Editing a nanobody against a bacterial pyrophosphokinase

The target is bacterial 2-amino-4-hydroxy-6-hydroxymethyldihydropteridine pyrophosphokinase, with this sequence: MWTRCIIALGSNLGDKRTNLNYALDRLEETSHIRVETRSSYRETDPVGYVDQPRFLNAAALLSTRLSPVDLLGAMQKIEADMGRQRTVIWGPRTIDLDLLFYGDSVVNTLELVLPHPGIQERLFVLDPLVEIASEWIHPVYKKSVYELRQELIAWIIRHHGNRSADYADYRRL

The binder is a nanobody of 114 residues, and it starts as: QVQLVETGGGLVQPGGSLRLSCTASGFTLGDFDVTWYRQAPGKQRELVAVIGMGGSFTNYTDSVRGRFTISRDNTKNMVYLQMNSLKPEDTAVYYCNVYKGHSWGQGTQVTVSS

In silico complex, binder last:
Amino acid sequence: MWTRCIIALGSNLGDKRTNLNYALDRLEETSHIRVETRSSYRETDPVGYVDQPRFLNAAALLSTRLSPVDLLGAMQKIEADMGRQRTVIWGPRTIDLDLLFYGDSVVNTLELVLPHPGIQERLFVLDPLVEIASEWIHPVYKKSVYELRQELIAWIIRHHGNRSADYADYRRL
Amino acid sequence: QVQLVETGGGLVQPGGSLRLSCTASGFTLGDFDVTWYRQAPGKQRELVAVIGMGGSFTNYTDSVRGRFTISRDNTKNMVYLQMNSLKPEDTAVYYCNVYKGHSWGQGTQVTVSS
Repeated sequence: MWTRCIIALGSNLGDKRTNLNYALDRLEETSHIRVETRSSYRETDPVGYVDQPRFLNAAALLSTRLSPVDLLGAMQKIEADMGRQRTVIWGPRTIDLDLLFYGDSVVNTLELVLPHPGIQERLFVLDPLVEIASEWIHPVYKKSVYELRQELIAWIIRHHGNRSADYADYRRL
Repeated sequence: QVQLVETGGGLVQPGGSLRLSCTASGFTLGDFDVTWYRQAPGKQRELVAVIGMGGSFTNYTDSVRGRFTISRDNTKNMVYLQMNSLKPEDTAVYYCNVYKGHSWGQGTQVTVSS
């Protein structure tokens, strides 16, 4: 049956807006995938390999009949077709697609961790999630993505001036 | 060159404890979500535990939940796996990696002998 899921998208190489649009178009063209909603696109600073362009990030709500592993495979094929490079861990990327949620599934396998482990500590992830699915419940912590974002903001405020603010904005999936 | 180094394995009796350590050279481990995996002889590598970059998200495979604890100290560029109440079934080579990382370390052998 159709399952609602949420993905993150990122690009910091080439025409970033065109890259995000193209990836979403390729997802929509894939059998058993529907793009229901996309967030606005947001620019953020890179982390790791510091001498690289800013990221453009978004989230999208999808519906799919694919299993989590098959959906991941479809996303990875799109990344590969768009020429994603993996020789530098933090290097520039044409497209980066990450599965964040698949319904209320909890998966802990070599290939896939669901919910994505990076969600609740990254504002560049939580901001677009709140835009498109603020009431979505994280199945491990039983909190909405809105609540998770507010908790991260509160944590950043309490730790202002240490690595916490940079921490939330400097990290990538 | 990026490199992951696992330490802390050894031989232990059932019910015993070990603490594994993971560090990286060539990059800052604290920028990443980190996983511990294990591979027993003749079996596929499997996920054991995961920790988010700041330590607020953790999760475990069901067979170790309640016995193993993943943690991190980003000031030391370290991630740990505390393994309590060890069982013969926990015998494996243990590896750490960044989530979806391509580079693997040598791993550290854990042997729980009855």

Numbering is sequential along each chain, with no antibody scheme. All structures and effects here come from computation, and none has been measured in an experiment.

The site centres on the target's loop around P117 and the neighbouring helical residues Q120 and E121. The nanobody's CDR2 lies along this stretch and reaches the target's H138 and Y141. CDR3 meets the target's D98, V113 and H116, CDR1 touches its W90 and R122, and the framework covers its L110. Each trial edits the nanobody and is compared with the best design so far, the incumbent.

We begin with V50Y, and the result is a large predicted loss. V50, in CDR2, rests against the target's P117, whereas the tyrosine variant cannot be placed on the target with any confidence. A plausible inference is that the space beside the proline fits a small side chain and cannot take a ring.

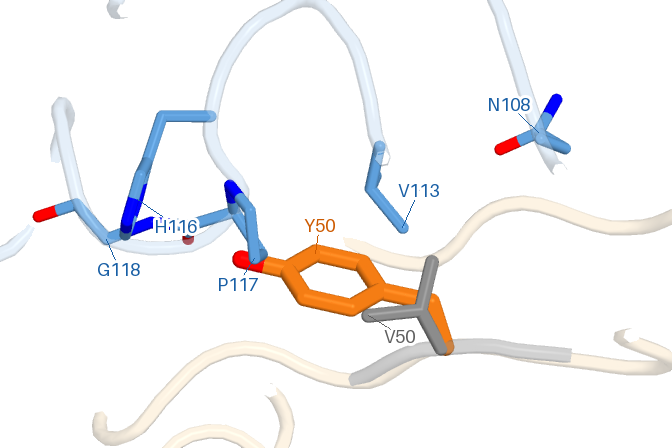
V50Y, laid onto the earlier design's pose near the target's V113, H116 and P117, with the old side chain gray, the new one orange and target residues blue. These views use one predicted model apiece and draw its polar contacts as dashes; a bond that most other predictions lack is treated as absent in the text.

The next trial combines M53I, G54F and S56R in CDR2, and the modelled interaction gets stronger. I53 keeps contact with the target's E121 but lets go of R122 and R171. F54 adds a ring where there was no side chain, reaching the target's L152, W155 and Y167. R56 gives up several of serine's hydrogen bonds, but bonds to the target's Q120 backbone and stretches over L152 and W155. Covering this greasy patch probably helps, though no single edit can take the credit. All three are carried forward.

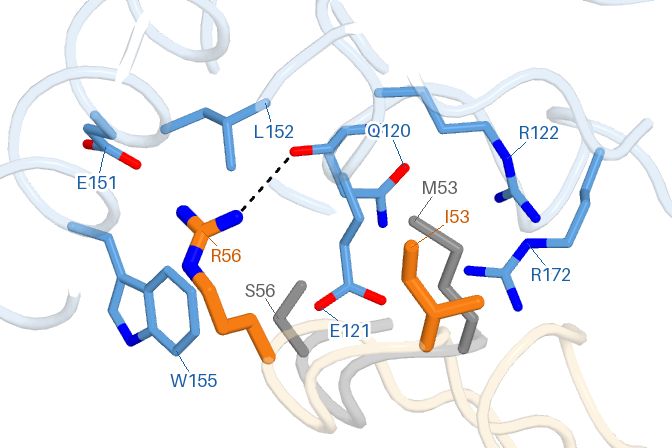
S56R and M53I with the target's Q120, E121, R122, L152 and W155.

G52D is expected to hurt badly. This CDR2 glycine only grazes the target's E121, and with aspartate no reliable pose emerges. A negative charge beside a glutamate may be repelled, or the loop may have no room for a side chain here.

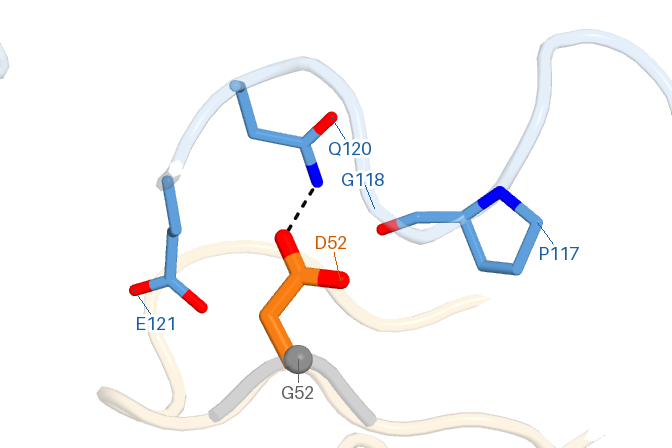
G52D beside the target's P117, G118, Q120 and E121.

With F57Y we get a predicted gain. The CDR2 phenylalanine lies against the target's P117, Q120, E121 and Y141. Tyrosine occupies much the same place, adds H138 and makes a backbone hydrogen bond to E121, while the binder's R56 regains backbone bonds to Q120 and Y141. The hydroxyl has no evident partner, so the benefit may lie in how the loop settles. Y57 joins the incumbent.

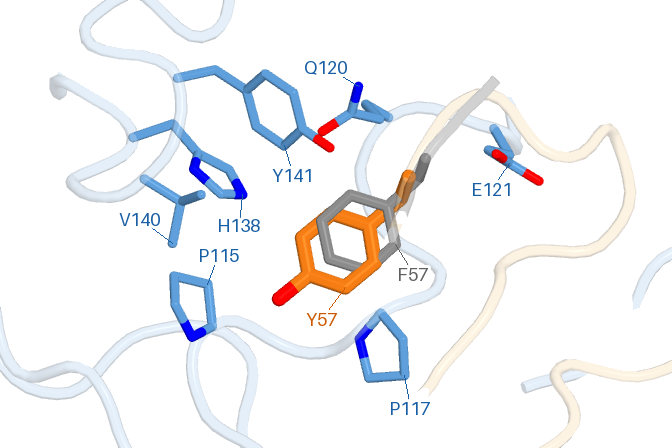
F57Y among the target's P117, Q120, E121, H138 and Y141.

Now take F32M, Y57F and Y99I together: the modelled interaction gets much weaker. In CDR1, M32 touches the target's W90 just as phenylalanine did. Reverting position 57 undoes the backbone bonds just gained. In CDR3, Y99 bonded to the target's V113 backbone and covered V113, H116 and P117, while isoleucine reaches only P117. Either tyrosine could account for the loss.

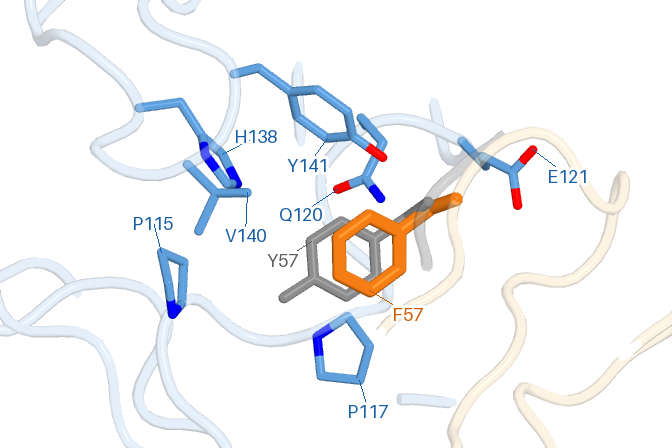
Y57F with the target's P117, Q120, H138 and Y141.

D31N makes no appreciable difference to the prediction. In the incumbent, this CDR1 aspartate only brushes the target's W90 and R122, and asparagine finds a hydrogen bond to R171. The charge seems dispensable here, and a new bond need not mean a gain. D31 stays.

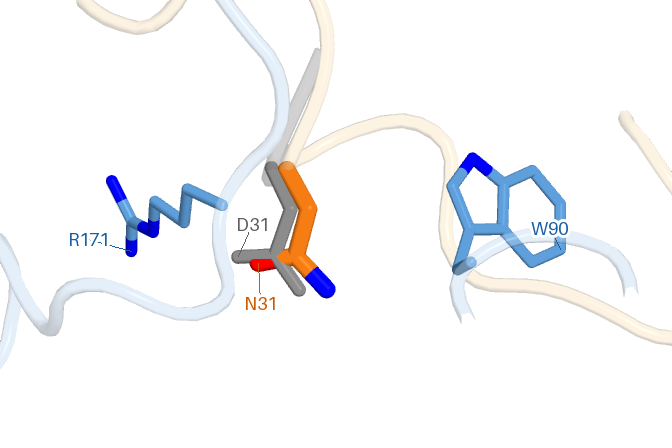
D31N near the target's W90 and R171.

V50I, R56Y and T58I, all in CDR2, bring a large predicted loss. I50 still sits on the target's P117. Y56 keeps W155 and bonds to E151, but loses arginine's hold on Q120, Y141 and L152. At position 58, threonine's backbone bond to the target's Y141 gives way to a glancing touch. The loop appears less well anchored, but this trial cannot say which edit is responsible.

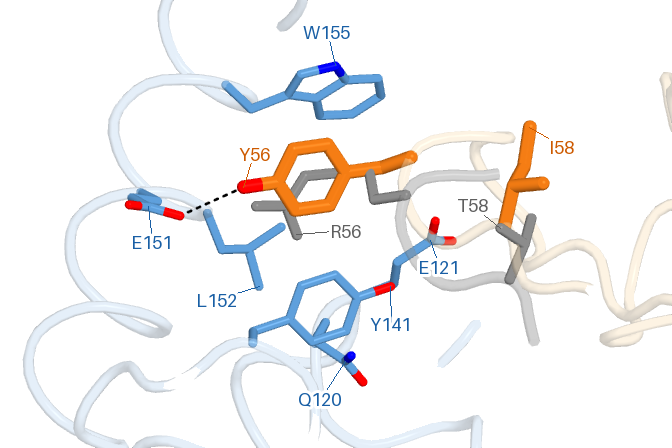
R56Y and T58I with the target's Q120, E121, Y141, E151 and W155.

N59L is expected to hurt. N59, at the end of CDR2, skims the target's V106, N108 and V140. Leucine settles against N108, but the binder's D33 and V50 lose their packing on P117, and its L47 leaves T109. The local contact seems to come at the expense of the central fit.

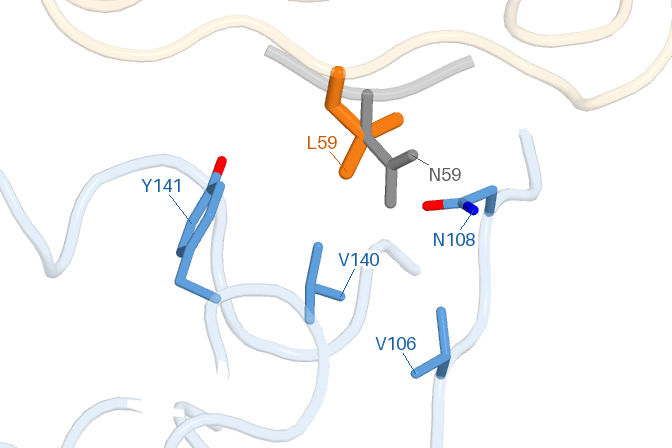
N59L near the target's V106, N108, V140 and Y141.

At the same position, N59Y makes the modelled interaction far weaker. Tyrosine both packs against the target's N108 and hydrogen-bonds to it, yet the binder's V50 again leaves P117, and its R56 loses a backbone bond to Q120. Both replacements suggest that extra bulk here pushes the nanobody out of position.

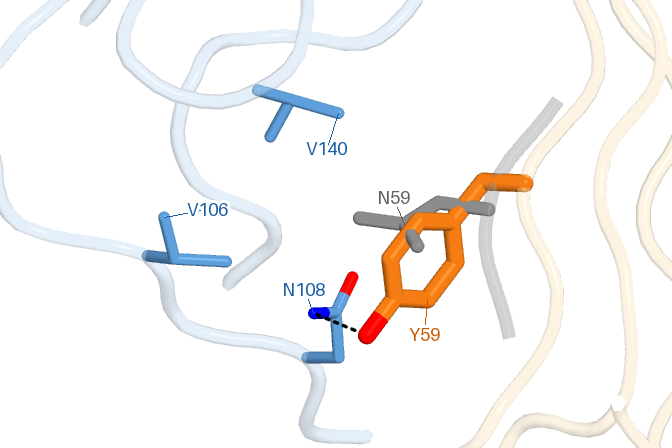
N59Y facing the target's V106, N108 and V140.

For Y57N, the predicted loss is large. Asparagine hydrogen-bonds to the target's Q120 and Y141, but gives up tyrosine's contacts with P117 and H138 and the backbone bond to E121. The binder's R56 also loses Y141 and L152. Polar bonds apparently cannot replace the broad surface of the ring.

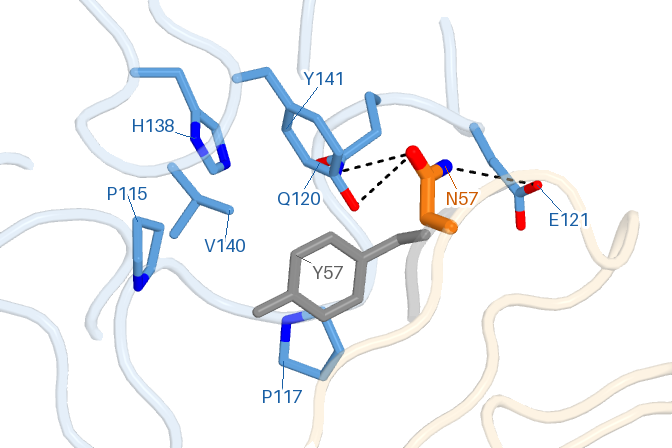
Y57N among the target's P117, Q120, H138 and Y141.

T58I on its own is expected to help. Both residues bond to the target's Y141 through the backbone. Elsewhere the binder's D31 picks up Y170, and its I53 drops a backbone bond to E121. These changes do not clearly explain the gain, although isoleucine keeps threonine's branched shape and may support the loop well. I58 is carried forward, and the earlier loss with V50I and R56Y now looks more likely to come from one or both of those.

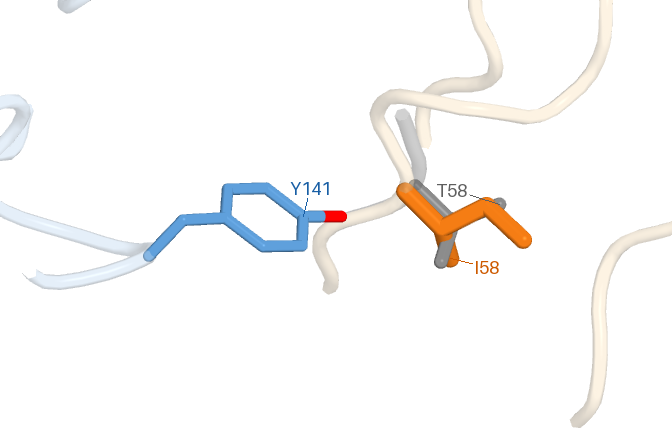
T58I next to the target's Y141.

Next come F54L, G55Y and Y57T, and the modelled interaction weakens sharply. L54 keeps the phenylalanine's contacts with the target's E121, W155 and Y167, while Y55, like glycine, hardly meets E121. T57 bonds to Q120 but abandons P117, H138, V140 and Y141. The missing ring at 57 is the likeliest cause, though the other edits may contribute.

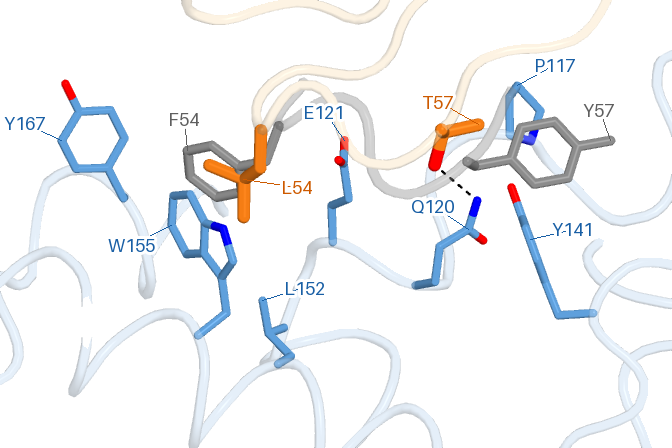
Y57T and F54L with the target's P117, Q120, Y141, W155 and Y167.

Y57F alone gives a large predicted loss. Phenylalanine retains most of tyrosine's contacts, including the backbone bond to the target's E121, and trades V140 for V113. The contacts do not explain so big an effect. Still, the swap has now been isolated in both directions, and each time the prediction favors the hydroxyl.

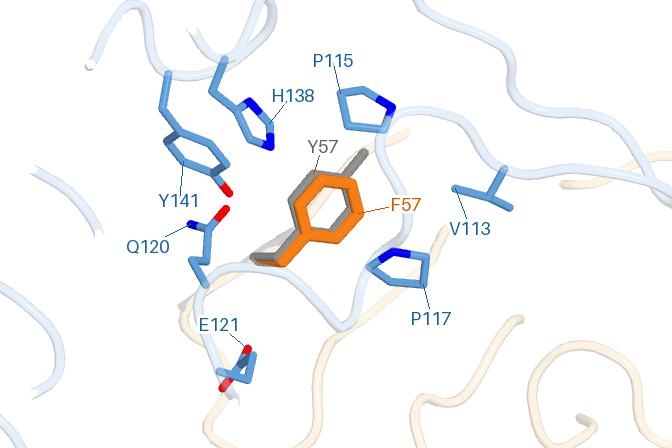
Y57F beside the target's V113, P117, Q120, H138 and Y141.

The combination of G52P, I53V and K100R is expected to hurt. P52 presses on the target's E121, which glycine only grazed, and V53 exchanges R122 for Y170. In CDR3, R100 preserves lysine's salt bridge to the target's D98. Meanwhile the binder's R56 loses a backbone bond to Q120. Proline may constrain the loop awkwardly, but its effect is not isolated.

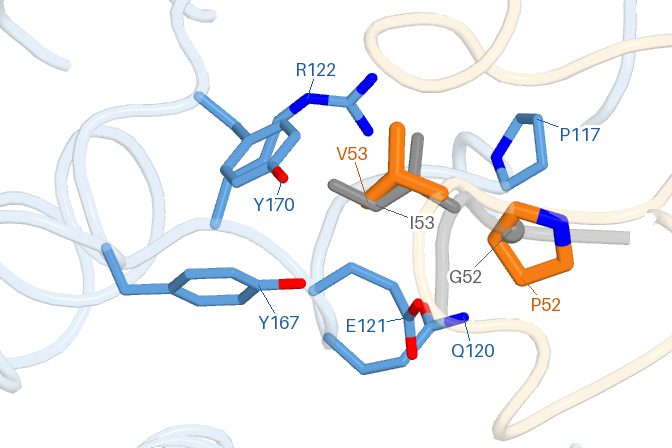
I53V and G52P near the target's P117, E121, R122 and Y170.

With V50M, the modelled interaction gets much weaker. Methionine keeps valine's contact with the target's P117 and extends to V113. However, the binder's R56 loses its bonds to Q120, and its D33 comes off P117 and sits near the like charge of E121. As with tyrosine and possibly isoleucine, a larger residue at 50 seems to disturb its surroundings.

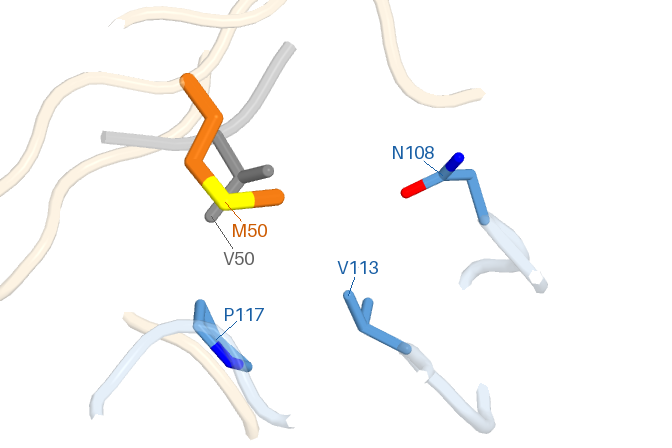
V50M with the target's N108, V113 and P117.

D31R, I53L and Y57L together produce a large predicted loss. In the incumbent, D31 bonds to the target's Y170, I53 lies on E121 and R122, and Y57 spans P117 to Y141. The variant has no dependable pose, so there are no new contacts to compare. Removing Y57 fits the earlier losses, but the charge reversal and the change in branching could matter too.

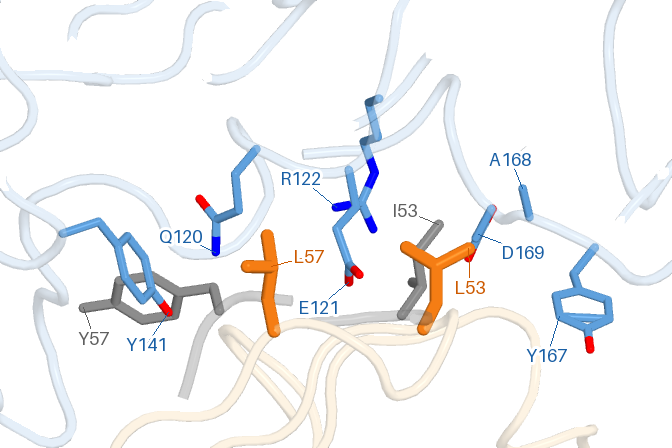
Y57L and I53L near the target's Q120, E121, R122, Y141 and Y167.

R56T is expected to hurt severely. Threonine keeps backbone bonds to the target's E121 and Y141 and adds a side-chain bond to E121, but it loses Q120 and falls short of E151, L152 and W155. Arginine probably suits this spot because its long stem covers nonpolar surface while its tip can bond to the Q120 backbone, a combination that serine, tyrosine and threonine all lack here.

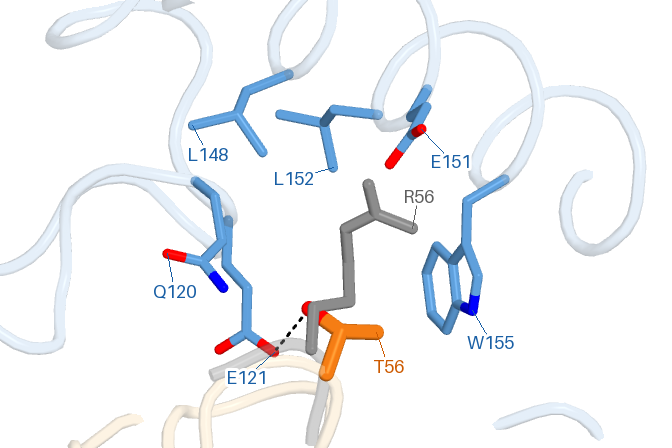
R56T facing the target's Q120, E121, E151, L152 and W155.

The best design overall carries M53I, G54F, S56R, F57Y and T58I, all in CDR2. It has a confidently modelled interface and a large predicted gain over the start, and it reads: QVQLVETGGGLVQPGGSLRLSCTASGFTLGDFDVTWYRQAPGKQRELVAVIGIFGRYINYTDSVRGRFTISRDNTKNMVYLQMNSLKPEDTAVYYCNVYKGHSWGQGTQVTVSS

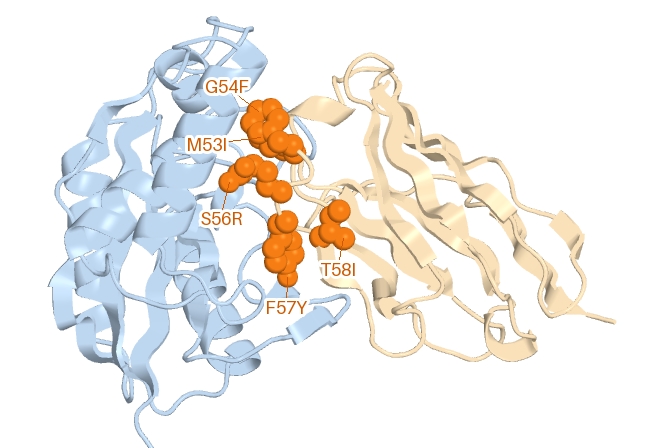
The final complex, with the target pale blue, the binder pale orange and side chains that differ from the start as orange spheres.

So what does this target want? The predictions favor a CDR2 whose backbone bonds to the target's Q120, E121 and Y141, with large side chains in particular places. Position 57 wants tyrosine, set among the target's P117, H138 and Y141, and even phenylalanine falls well short. Position 56 favors arginine, reaching across to L152 and W155, and position 58 prefers isoleucine to threonine. Hydrophobic residues at 53 and 54, with F54 against the target's W155 and Y167, belong to the best design, although neither was tested alone.

Around that loop, the binder's Y99 covers the target's V113 to P117, its D33 and K100 pair with R122 and D98, and its Y37, R45 and W104 surround L110. These contacts persist in the final model, but their separate contributions are unknown.

The predictions also favor leaving the compact residues alone: valine at 50, glycine at 52 and asparagine at 59. They argue against extra bulk at 50 or 59, an acid at 52 beside the target's E121, and short polar residues at 56 or 57, even when those bring a new hydrogen bond.